# Side-chain recognition between a minibinder and ribonuclease VapC

The starting design was a helical minibinder of 78 residues that lay against a largely helical surface of ribonuclease VapC from Actinomycetota. Every structure and binding outcome described here was computed rather than measured.

Target sequence: MIVVDASAIANMLVYADGRGRKARAIMGRDTEWAAPEHWKAEVFSVLRGLVLGGKLTHDHGAGALSRIPRLGVDHVSLDPLLPRMWQLRSAVSGYHAAYVALAEARDLTLVTADARLARAAARYCRIELAS

Starting binder: GPDYQNLTFEELEKLIIERAGIYAVLYELLTPEEKEEVLKRASKRLKERGVETEEEFKEVIKEVIKEVYSEMDKRANQ

A model of the two together, with the target as the first chain:
Amino acid sequence: MIVVDASAIANMLVYADGRGRKARAIMGRDTEWAAPEHWKAEVFSVLRGLVLGGKLTHDHGAGALSRIPRLGVDHVSLDPLLPRMWQLRSAVSGYHAAYVALAEARDLTLVTADARLARAAARYCRIELAS
Amino acid sequence: GPDYQNLTFEELEKLIIERAGIYAVLYELLTPEEKEEVLKRASKRLKERGVETEEEFKEVIKEVIKEVYSEMDKRANQ
């Protein structure tokens, strides 16, 4: 089982190039995926940003979005994570703290395509960079 | 039910997309060459194991897709 963040999921879904191939290779190696309960909204936000920023067409964004319900990610309540997220507030940016807290609490590798998160989180949990 | 041991590649692909859950998504994201490799391996394995149930079918598809992704990961690290 691995914890997957929104950047890794988005790269897996949207890129045909090396960014997507790397994310798919890592995530396909261990298909038991976990994420905090709000992960779908975060993936939506990433996709929206890519479309509005001209990185994806509207049709490609909609296609990626339609696959989100089919991924079968084990979503985890924030409630037990909140105390640790608060402790991490100075080291890890807001929504990233939930993924780090989850990975740490369950002794799981965190898969991310976000190099800043990978650097900030490396002292708290195992990291695999999918970019 | 489907005759899992005698599917054409077109029929096999349709069943993967309809029934393999998360592995349907992982299959759809493969290149045409990788999809063909999945279909070849899955067709052979379905016959060799005498697959008759949907659960056995799904397990074969899972195995084959994981193999193809694992080989992709090894190539990316070489």

From binder helix 2, I22 rested on target W33, Y23 hydrogen-bonded to target T31, and V25 met target R70 and L71. Binder E28 formed salt bridges with target R67 and R70, while L29 leaned on target R24. From helix 4, Y69 and D73 touched target R24 and A25, respectively.

Each mutant was made from the best binder so far, called the template.

## 1. L29Y/M72I/D73Y

Binder L29 and D73 lay against target R24 and A25, respectively, and M72 grazed target R21. The triple mutant was predicted to bind far better and became the template.

Y29 contacted target L13, R24 and R67, hydrogen-bonding to R67 and the L13 backbone. Y73 spread over target A25, I26, R29 and E128, hydrogen-bonding to the last, while I72 remained peripheral. Broader packing probably helped, although the three contributions could not be separated.

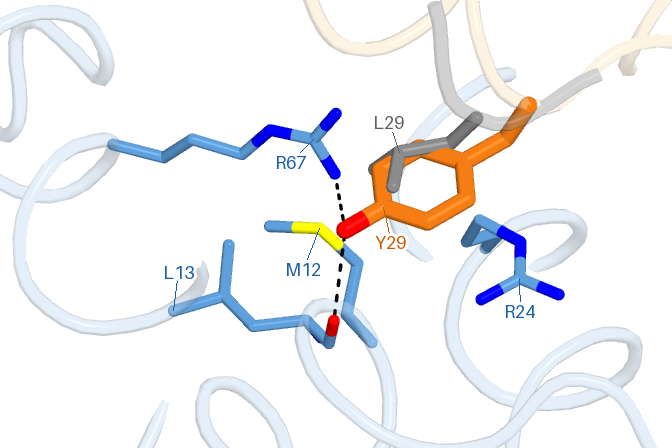
L29Y, with the old side chain in gray, the new one in orange, and target M12, L13, R24 and R67 in blue. Throughout, dashed lines are the polar contacts of just the one model drawn; the text counts only contacts that most of the models share.

## 2. Y29F

This mutation removed the hydroxyl that bonded to target L13 and R67. In the model, it rendered the binder about as sticky as before, and Y29 was kept.

F29 retained only the packing against target R24, suggesting that the hydrogen bonds contributed little net benefit.

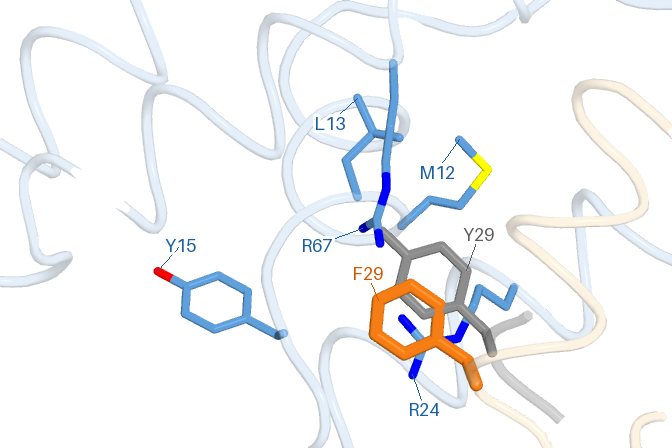
Y29F beside target M12, L13, Y15, R24 and R67.

## 3. Y69E

Binder Y69 covered target R24 and G28. With glutamate there, the binder was expected to bind far less avidly than the template, which was retained.

E69 touched target A25 and G28 but no longer R24. A small charged group was probably a poor substitute for a ring over the surface left open by glycine.

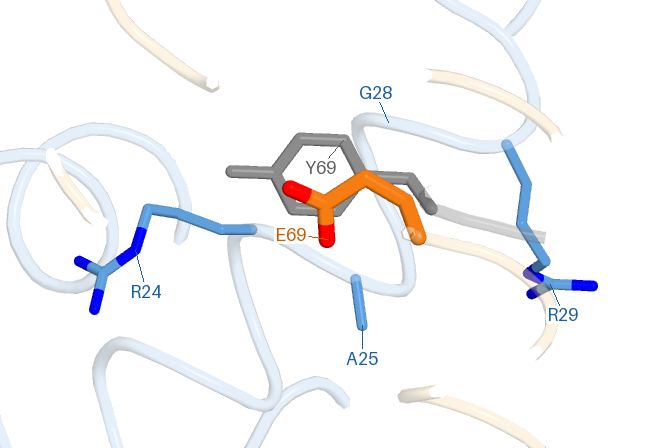
Y69E beside target R24, A25, G28 and R29.

## 4. Y29M

Methionine replaced the ring lying among target L13, R24 and R67. Grafting Y29M onto the template loosened its predicted grip, so tyrosine stayed.

M29 still reached target L13 and R24 but made no hydrogen bonds. Since phenylalanine had also lacked them, the likelier cause was the exchange of a rigid aromatic ring for a flexible chain.

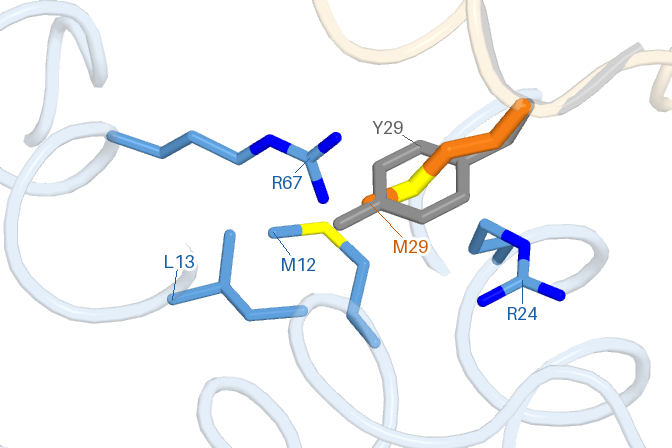
Y29M beside target M12, L13, R24 and R67.

## 5. A24G/N77F

Binder A24 brushed target R70, and N77 had no lasting partner. Introducing both mutations raised the predicted affinity, and the pair was carried forward.

F77 settled onto target R21, K22 and A25. G24 stayed marginal, although the backbone of binder I17 gained a hydrogen bond to target R70. The new ring offered a plausible explanation, but this mutant alone could not assign credit.

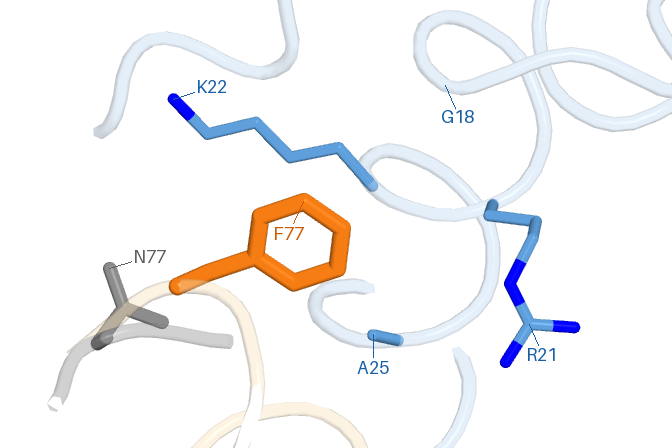
N77F beside target G18, R21, K22 and A25.

## 6. Y69F

Binder Y69 now rested on target R24, A25 and G28. The phenylalanine mutant was predicted to bind much the same, leaving the template unchanged.

F69 still covered target R24 and G28. Set beside Y69E, this implied that the ring mattered more than its hydroxyl.

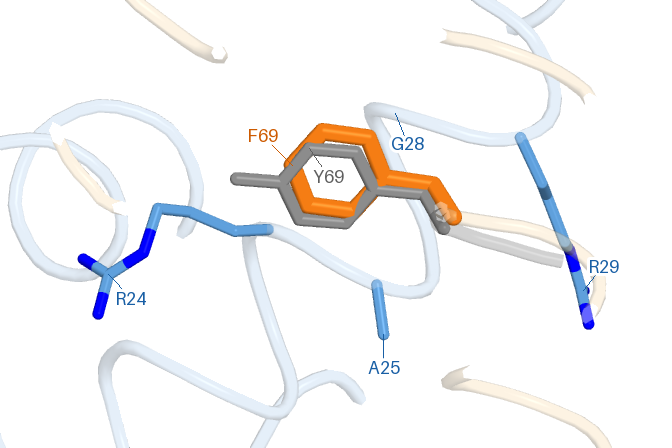
Y69F beside target R24, A25, G28 and R29.

## 7. F77I

Isoleucine replaced the ring spanning target R21, K22 and A25. The modelled binder became less sticky, and F77 was retained.

I77 found no stable contact. Hydrophobicity alone seemed insufficient, perhaps because the shorter, branched side chain could not reach the patch.

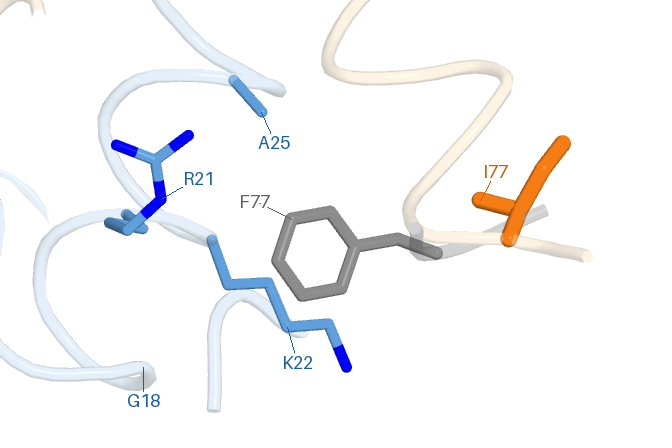
F77I beside target G18, R21, K22 and A25.

## 8. Y73E

Binder Y73 lay across target A25, I26 and R29 and hydrogen-bonded to target E128. The mutant was expected to bind less avidly than the template and was set aside.

E73 gained a salt bridge to target R29, but lost target I26 and sat near the like-charged E128. Repulsion and reduced packing probably outweighed the new ion pair.

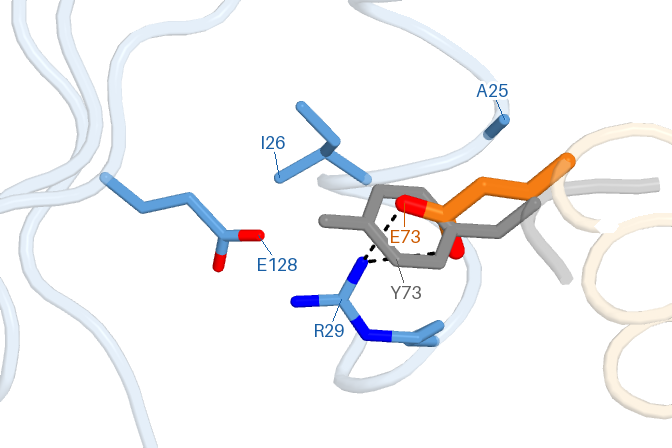
Y73E beside target A25, I26, R29 and E128.

## 9. E34L/F77P

E34, in binder helix 3, formed a salt bridge with target R21, while F77 covered target R21, K22 and A25. Grafting both mutations onto the template greatly loosened its computed grip, and neither was kept.

L34 made no steady contact, and P77 only skimmed target K22. Both losses may have counted, as may proline's tendency to disturb helices.

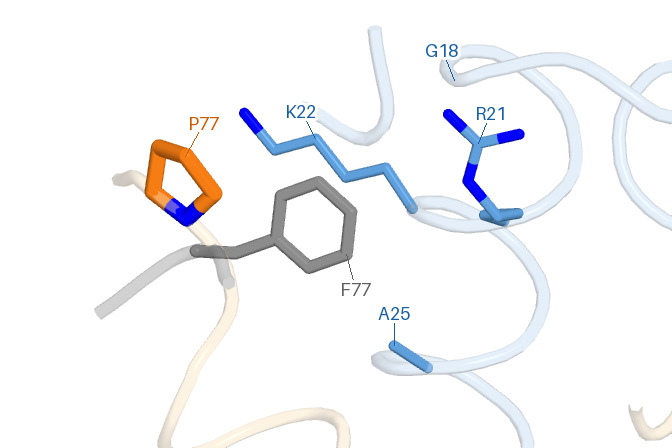
F77P beside target G18, R21, K22 and A25.

## 10. A76E

A76, in binder helix 4, had no persistent contact with the target. Introducing glutamate raised the predicted affinity, and this mutant became the template.

E76 formed a salt bridge with target R21, against which binder I72 now also packed. These gains apparently outweighed the proximity of positively charged binder R75 to the same arginine.

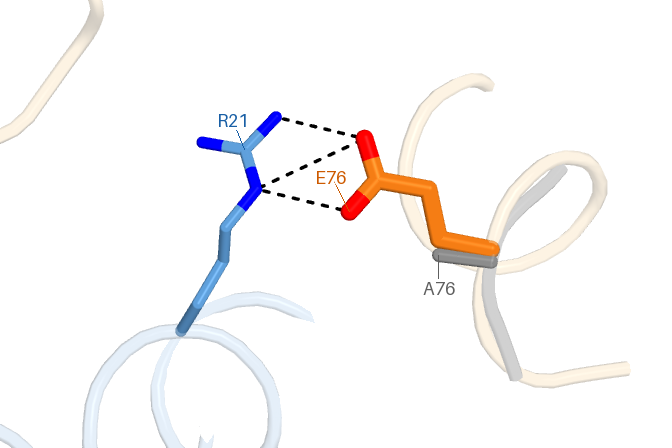
A76E beside target R21.

## 11. G24E

Binder G24 made only glancing contact with target R70. The glutamate mutant was predicted to bind better and was adopted as the template.

E24 paired with target R67, and binder L26 and Y29 gained packing on target M12 and A16, respectively. Several contacts with target R70, including backbone hydrogen bonds, disappeared. The salt bridge probably helped compensate, and glutamate also suits a helix better than glycine does.

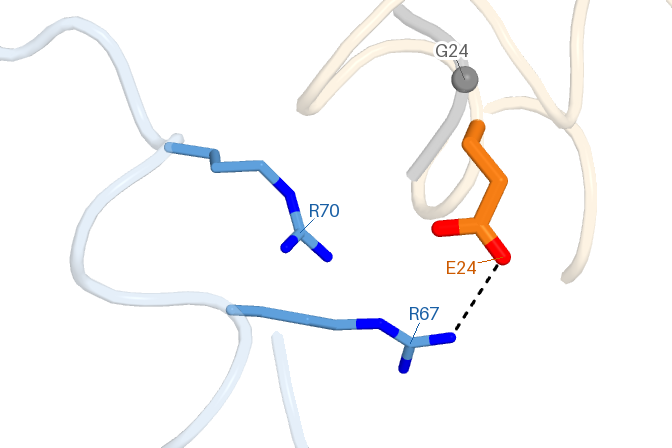
G24E beside target R67 and R70.

## 12. F77N

The original asparagine replaced the phenylalanine resting on target R21, K22 and A25. This rendered the binder less sticky in the prediction, so F77 stayed.

N77 scarcely reached target K22. By isolating position 77, the reversion supported a role for the ring in the earlier A24G/N77F gain.

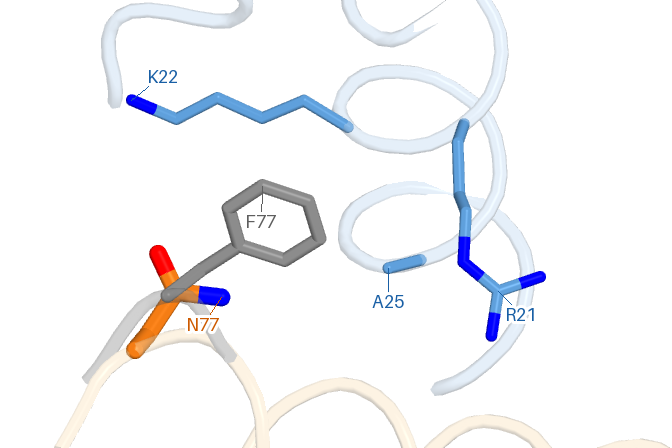
F77N beside target R21, K22 and A25.

## 13. Y23A

Binder Y23 both leaned on and hydrogen-bonded to target T31. The alanine mutant was expected to bind about as avidly as the template, which stayed in place.

A23 made no lasting contact, and binder I22 lost touch with target M12. The T31 interaction seemed dispensable, perhaps because water could satisfy the same polar groups.

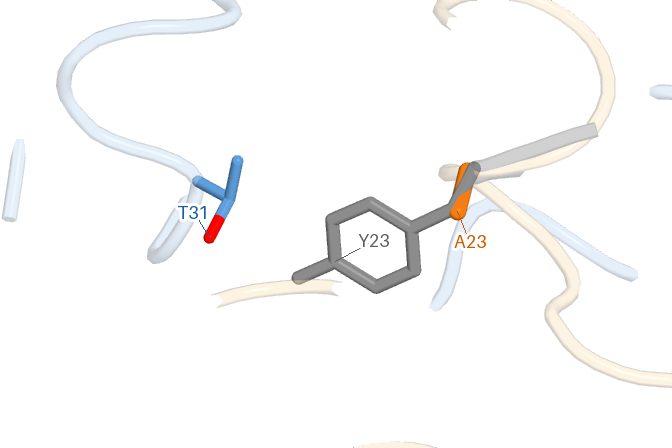
Y23A beside target T31.

## 14. I72D

Binder I72 lay against target R21. Grafting aspartate into this position sharply loosened the template's predicted grip, and isoleucine was kept.

Despite its complementary charge, D72 formed no steady contact. Binder F77 also lost target R21, and Y29 lost its hydrogen bond to the target L13 backbone. Nonpolar bulk here may have supported the surrounding interface.

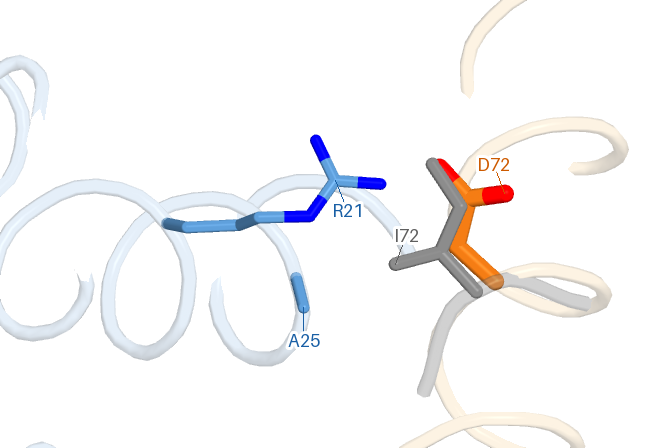
I72D beside target R21 and A25.

## 15. E34Q

This mutation neutralized a glutamate paired with target R21 while nearly preserving its shape. Introducing it lowered the computed affinity, so E34 remained.

Q34 had no stable partner, and binder I72 also lost target R21. New contacts elsewhere, including a salt bridge from binder E24 to target R70, apparently did not make up for the missing charge.

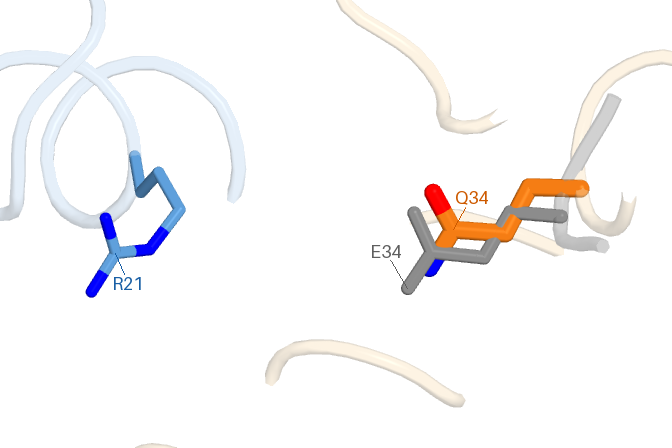
E34Q beside target R21.

## 16. E24G/F77L

Binder E24 paired with target R67, and F77 covered target R21, K22 and A25. The double mutant was predicted to bind worse and was not carried forward.

G24 gave up the salt bridge, although the binder's earlier contacts with target R70 returned. L77 touched target K22 and I26 but missed R21 and A25. Reversing the favorable G24E mutation could have explained the decline by itself, so leucine's effect remained unresolved.

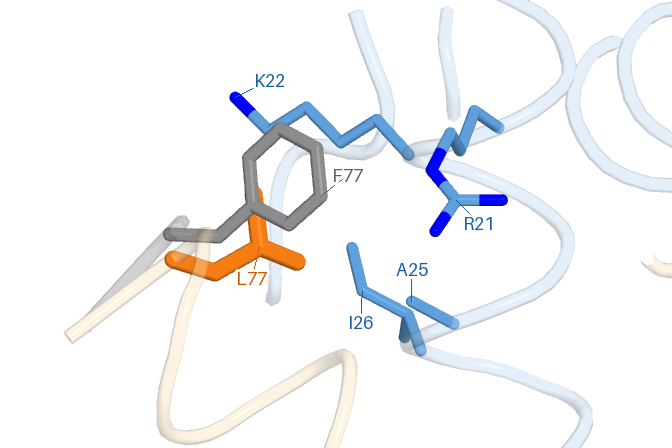
F77L beside target R21, K22, A25 and I26.

## The final design

The best design was mutant 11, which carried A24E/L29Y/M72I/D73Y/A76E/N77F relative to the start. It was predicted to bind far better than the starting binder, with a confidently modelled interface.

Final binder: GPDYQNLTFEELEKLIIERAGIYEVLYEYLTPEEKEEVLKRASKRLKERGVETEEEFKEVIKEVIKEVYSEIYKREFQ

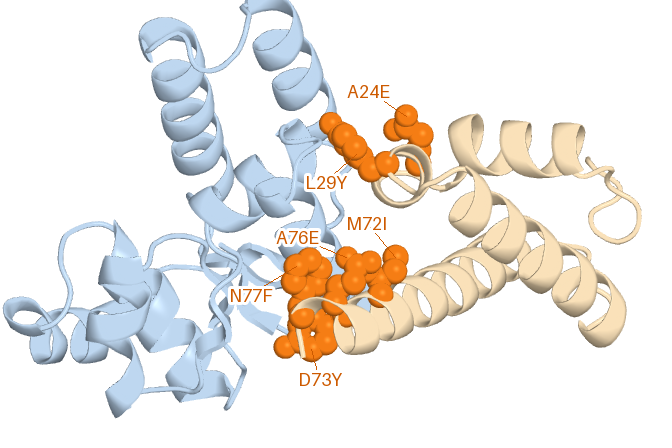
The final complex, with the target in pale blue, the binder in pale orange, and side chains that differ from the start as orange spheres.

## What this target wants from a binder

The predictions favored aromatic rings at binder positions 29, 69, 73 and 77, laid mainly along the target helix from R21 to R29. Its small residues and the hydrocarbon stems of its arginines and lysine probably offered suitable packing surfaces. Tyrosine and phenylalanine served about equally at 29 and 69, while tyrosine at 73 and phenylalanine at 77 were the preferred choices tried. Nonpolar isoleucine suited position 72, whereas position 23 needed no ring.

Around this packing, the predictions favored glutamates at binder positions 34 and 76, facing target R21, and at 24, facing target R67. They disfavored neutralizing 34, placing methionine at 29, or putting isoleucine or asparagine at 77. Although the site was rich in arginine, acidic residues at 69, 72 or 73 weakened predicted binding, so negative charge was best placed beside the packing residues rather than in their stead.